# Minibinder variants against a DUF6310 domain

A helical lysine stands out at the binding site of the target, a DUF6310 domain-containing protein from Archangiaceae. Its charged tip pairs with acidic binder residues, while its side chain also lies against a binder isoleucine. All structures here are computed, and every binding outcome is inferred from them, with nothing measured.

Target sequence: MGPTEVSERERRPECKPRRVPPKGGNKLHNTCADGIKFNAYRGANALVNGKAFDALQVVAGVLWEVKTDNYDSYPLELQDIVVRKHVRDFLFERELARACGFDFRVGVRSAAHKKALEYAEPALENLIVVMDWC

Starting binder: MSEAEREYYKRLFRQLYSIARKLAKKIAKKAAKKKAETGSEEALKGILSKQEEDKIEILIIGLRQMAKEIYGEDAPPSDIEKLLREALRKYR

Predicted starting complex, target first:
Amino acid sequence: MGPTEVSERERRPECKPRRVPPKGGNKLHNTCADGIKFNAYRGANALVNGKAFDALQVVAGVLWEVKTDNYDSYPLELQDIVVRKHVRDFLFERELARACGFDFRVGVRSAAHKKALEYAEPALENLIVVMDWC
Amino acid sequence: MSEAEREYYKRLFRQLYSIARKLAKKIAKKAAKKKAETGSEEALKGILSKQEEDKIEILIIGLRQMAKEIYGEDAPPSDIEKLLREALRKYR
């Protein structure tokens, strides 16, 4: 169980995970998200604190965001734009998760994408997982 | 800025434009199908996937940035940038 107490989740209805349909993910994205070990929300998203996260490991208390960008194929200027935007998004999403006592992780498809994110924002170190199953 | 640098940004702009046009056509086709099935404009809200929204936002940023590199800070939005912003307004 993550750092959040069960009673806190019960007191704050927005923090209780709800199973919702995936918001239109493509086949690759959904396959990558469904391949996260111990993901209790396969075939669905986990709605927490107003955000539909791509997966939830219920026992560990970890909410996931999955990015299936073909990052390595992008020109450098587009790579920079992607990284800057994703850093901003992930920091915000982590705060949404942490406000409800969940840890947060991001799945990406390439080591280059992971390294670029960590270089641009050290606070993301240890949050970014290269999804070798997809 | 050198001529080579300007040509590099023009090539990148064309590459992003091509990607954006293909995405916009795919979204428009999806919207038309949904409208035909439901008969409702209101049913078109929420048809963008999270990945499509993310990609649209990235493309808008990139197209805006490349236009500024090519034509200066006051470059107006391109027709494709406007199309993508409209897609967000209509379908997000």

That lysine, target K85, faces helix 2 of the 92-residue binder. Helix 1 rests against target P75, E77 and L78, and the loop between the binder helices runs past target G24. Each design adds a binder mutation to the baseline, the best design up to that point.

## The start of helix 2 and the flanks of the site

K50L is strongly disfavored by the calculation. In the baseline, binder K50 opens helix 2, forming salt bridges with target D54 and E65, hydrogen bonding to the backbones of target A52 and K23, and lying against K23. Leucine has no polar group to offer this charged patch, which may explain the result, but the variant cannot be placed reliably enough to examine.

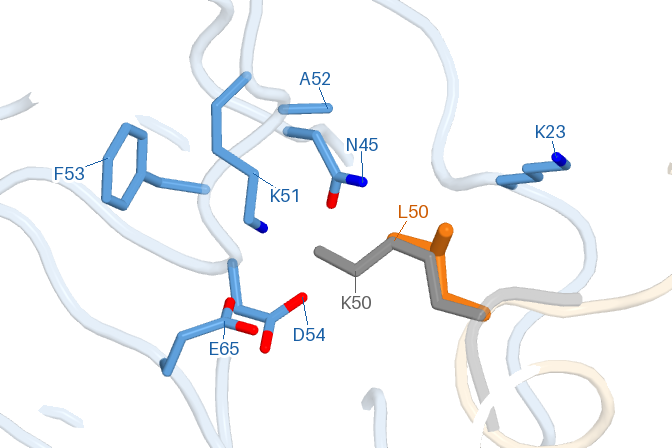
K50L is shown with the old side chain in gray, the new one in orange, and target residues, including K23, A52, D54 and E65, in blue. The close-ups each come from a single predicted structure, whose polar contacts are dashed; the text follows the consensus of the predictions, so the two can differ.

With Q15R, predicted binding is weaker. Binder Q15, on helix 1, only grazes target P75, whereas arginine packs against it. The added contact does not explain the loss.

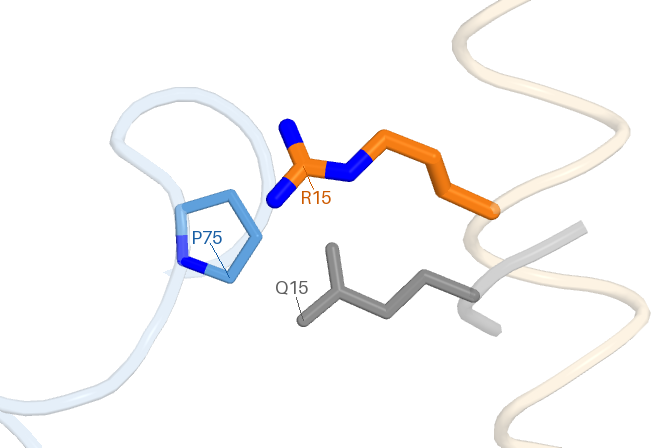
Q15R is shown beside target P75.

S49Y is predicted to bind far more weakly. Binder S49, the loop residue just before helix 2, sits against target G24. The tyrosine variant has no dependable pose, possibly because its ring lacks room so near the target backbone.

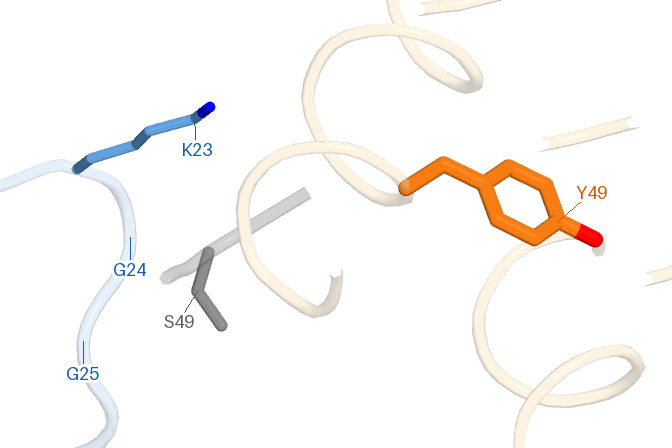
S49Y is overlaid on the earlier design's pose, with target K23, G24 and G25.

K50H leaves predicted binding about the same, and the baseline keeps lysine. Histidine still rests against target K23 but loses the salt bridges and hydrogen bonds. Their loss alone therefore seems unable to account for the leucine result, and a polar side chain may be enough here.

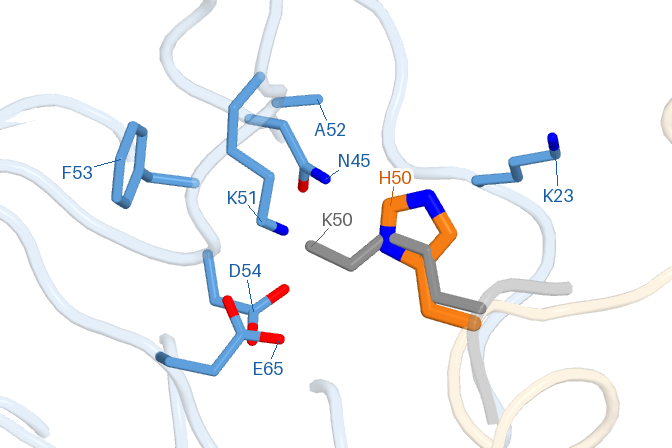
K50H is shown among target residues including K23, A52, D54 and E65.

## Helix 1 beside target P75 and E77

L12V is favored by the calculation and becomes the baseline. Leucine touches target P75 and E77, while valine in this design retains only E77. Elsewhere, binder Q15 gains packing with target P75, binder L59 with target L78, and binder M66 with target E77. The shorter side chain may let both helices settle closer.

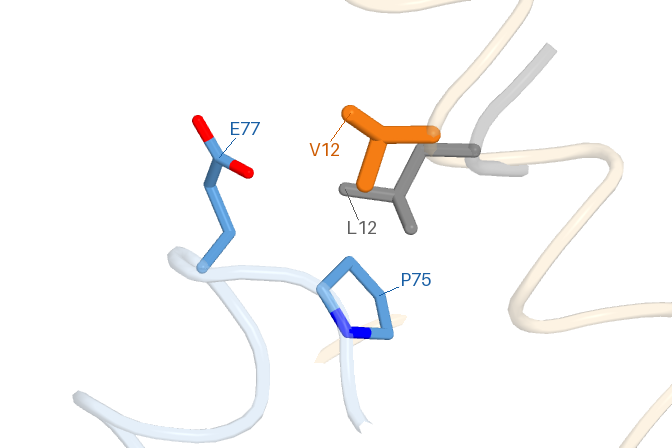
L12V is shown with target P75 and E77.

For V12R, predicted binding is much weaker. Valine lies against target E77, and although arginine could in principle pair with that acid, no reliable complex emerges. Together with the leucine comparison, this suggests that compact size matters more here than complementary charge.

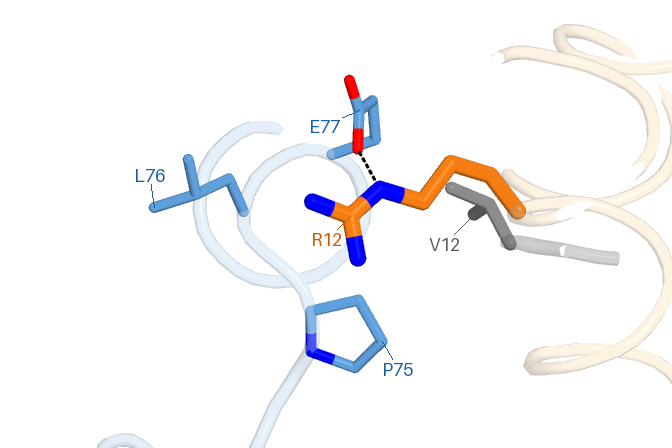
V12R is shown with target P75, L76 and E77.

Q15L is predicted to bind more weakly. Leucine preserves the contact with target P75, and binder K50 gains a backbone hydrogen bond to target K23. However, binder I58 and L59 lose their packing against target L78, as does binder M66 against target E77. The mutation may disturb the seating of helix 2, and evidently reaching the proline is not sufficient for either leucine or arginine.

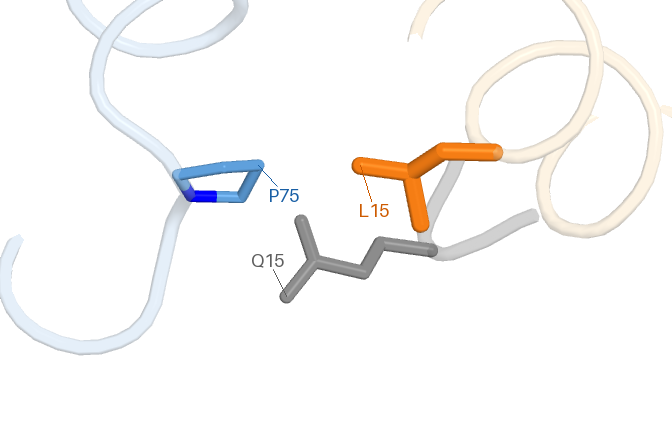
Q15L is shown next to target P75.

## The binder loop and the face toward target D69 and L78

I47S makes no appreciable difference to predicted binding and is not retained. This loop isoleucine only brushes target G24, and serine has no persistent target contact, so little is given up.

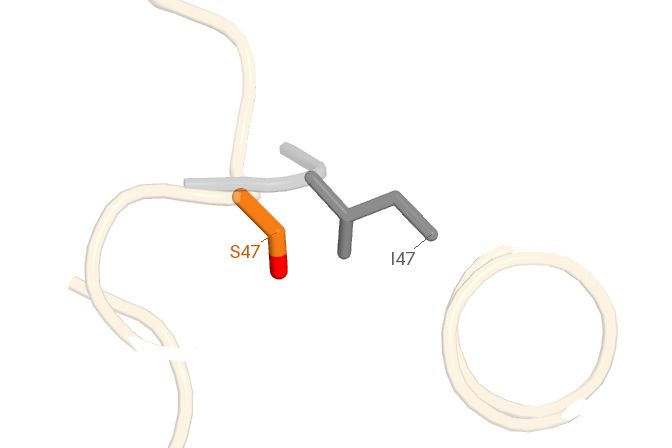
I47S is shown with no target residue near enough to draw.

With K55D, predicted binding is stronger, and the mutation joins L12V in the baseline. The helix 2 lysine scarcely reaches target Y74, while the aspartate sits near target D69, a like-charge pairing that would normally be unfavorable. The benefit may come from surrounding shifts. Binder I19 now packs against target Y74, binder S49 hydrogen bonds to target N26, and binder Q51 trades its hydrogen bond with target H29 for one to the backbone of target T68.

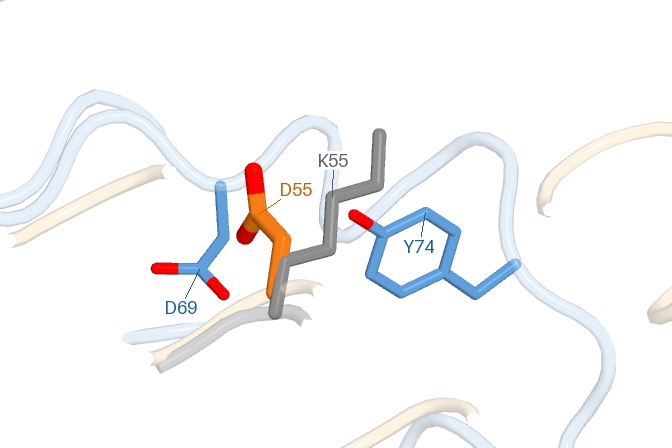
K55D is shown with target D69 and Y74.

L16I is predicted to bind more tightly and is also carried forward. Leucine at this helix 1 position touches target P75 and L78, whereas isoleucine touches only L78. Its branching closer to the backbone may fit this nonpolar surface better, although the contacts alone do not establish why.

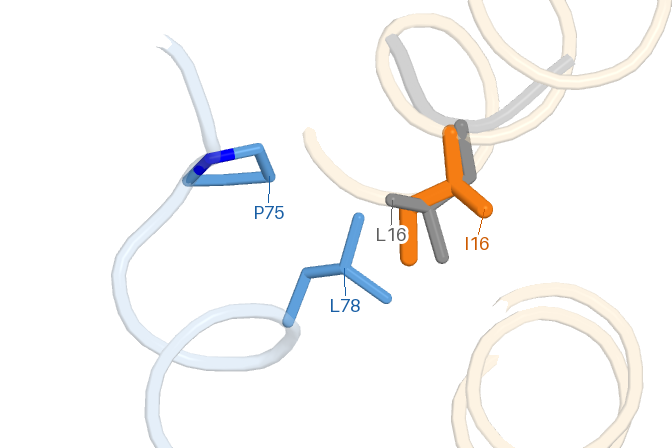
L16I is shown with target P75 and L78.

## The periphery and the target loop around G24

A67W leaves the prediction essentially unchanged and is not adopted. Neither alanine nor tryptophan at this helix 2 position makes lasting contact with the target, so the large ring adds nothing evident to the interface.

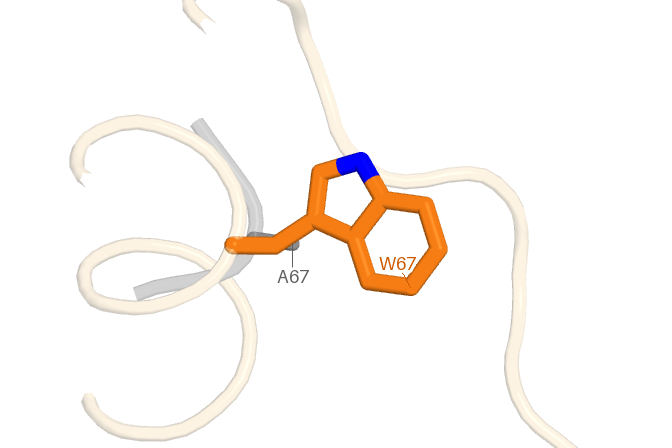
A67W is shown with no target residue in drawing range.

For K30N, predicted binding stays level, and lysine remains. Binder K30, on helix 1, hydrogen bonds to the backbone of target G24. The shorter asparagine loses that bond, while binder L48 gains a backbone hydrogen bond to target K23, which may compensate.

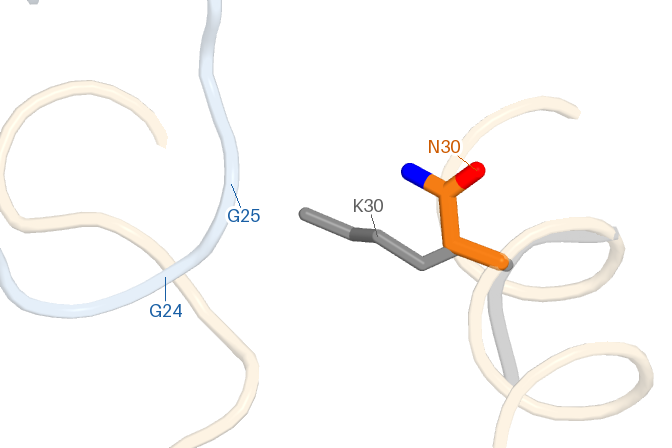
K30N is shown with target G24 and G25.

L48M is neutral in the calculation, and the baseline stands. Both nonpolar side chains merely skim target K23 and G24 from the binder loop, consistent with a marginal role.

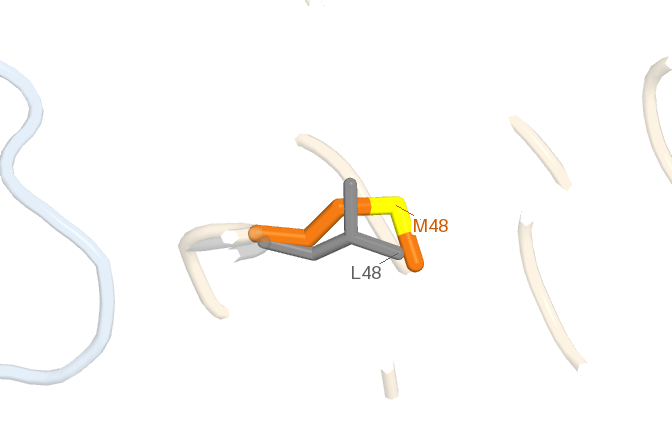
L48M is shown without target residues, none being close enough to draw.

S49E is predicted to bind much more weakly. Serine in the current baseline rests against target N26. Glutamate spreads over target G24, G25 and N26 and hydrogen bonds to both the backbone and side chain of N26. Meanwhile, binder I16 loses its packing with target L78, and binder Q51 with target K67. As with tyrosine, a larger residue here may push the binder out of position, outweighing any local gain.

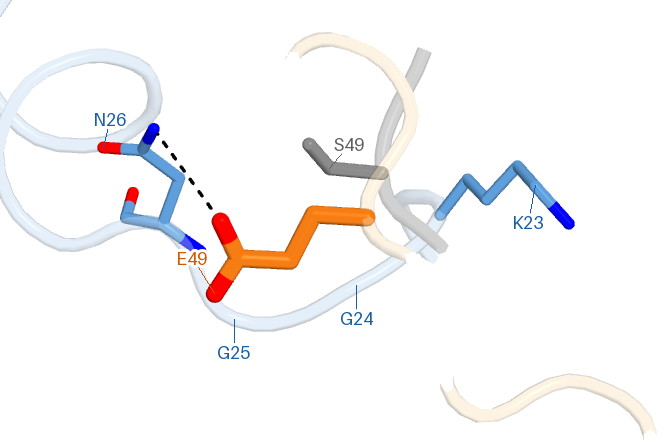
S49E is shown with target K23, G24, G25 and N26.

Q65K has little effect on predicted binding and is not kept. Binder Q65, on helix 2, lies against target I81, whereas lysine makes only glancing contact with target D80 and forms no salt bridge. The glutamine's packing thus appears dispensable.

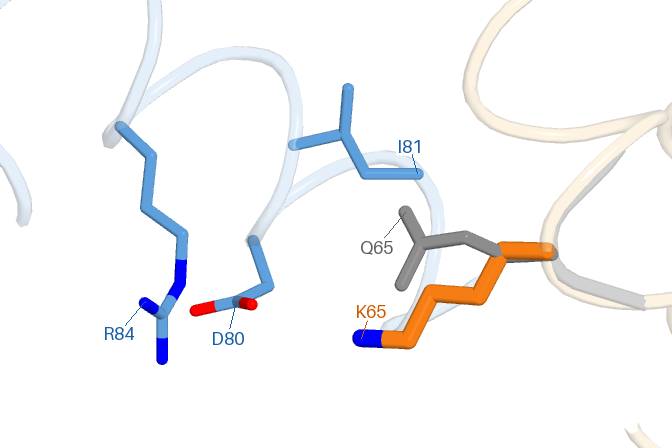
Q65K is shown with target D80, I81 and R84.

I47N is neither favored nor disfavored by the calculation, so isoleucine stays. Both residues just graze target G24. As the serine variant also suggests, this loop position does not seem to need a hydrophobic side chain.

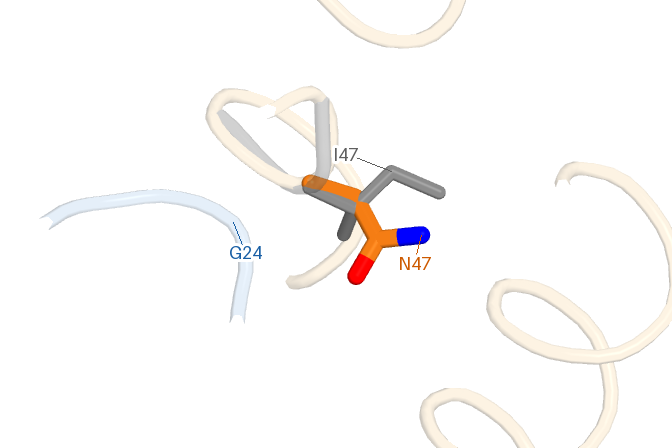
I47N is shown near target G24.

With R92K, predicted binding is about the same, and the baseline is unchanged. The binder's last residue keeps its positive side chain and only a faint contact with target K23.

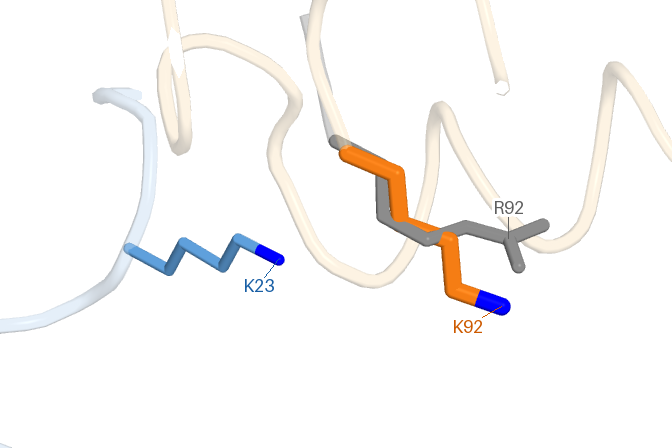
R92K is shown near target K23.

## The whole interface

The best design overall is L12V/L16I/K55D. It is predicted to bind far more tightly than the starting binder, and its interface is modelled with confidence.

Final binder: MSEAEREYYKRVFRQIYSIARKLAKKIAKKAAKKKAETGSEEALKGILSKQEEDDIEILIIGLRQMAKEIYGEDAPPSDIEKLLREALRKYR

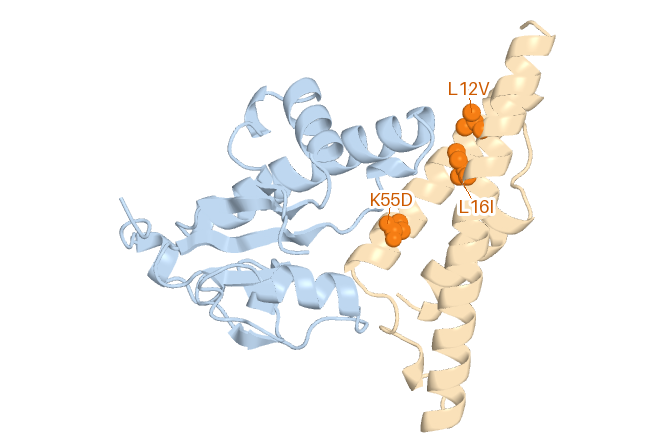
The final complex is shown with the target in pale blue, the binder in pale orange, and side chains that differ from the start as orange spheres.

The predictions favor a binder whose helix 2 combines charge pairing with nonpolar packing. Acidic binder residues meet target lysines: E53 pairs with target K23, D54 with target K67 and K85, and E57 with target K85. Binder Q51 hydrogen bonds to target T68 and D69, while binder I58, L59 and I61 cover the patch formed by target L78, I81 and V82. On helix 1, binder Y8 engages target E77 and binder I19 meets target Y74. None of these binder positions is varied, so their roles rest on modelled contacts alone.

Among the varied binder positions, the calculation favors compact, branched nonpolar residues facing target P75, E77 and L78, namely valine at 12 and isoleucine at 16. It also prefers glutamine at 15, a small serine at 49, a polar lysine or histidine at 50, and aspartate over lysine at 55. Positions 30, 47, 48, 65, 67 and 92 tolerate the mutations tried. The predictions argue against arginine at 12, arginine or leucine at 15, leucine at 50, and larger side chains at 49, even one that adds local contacts.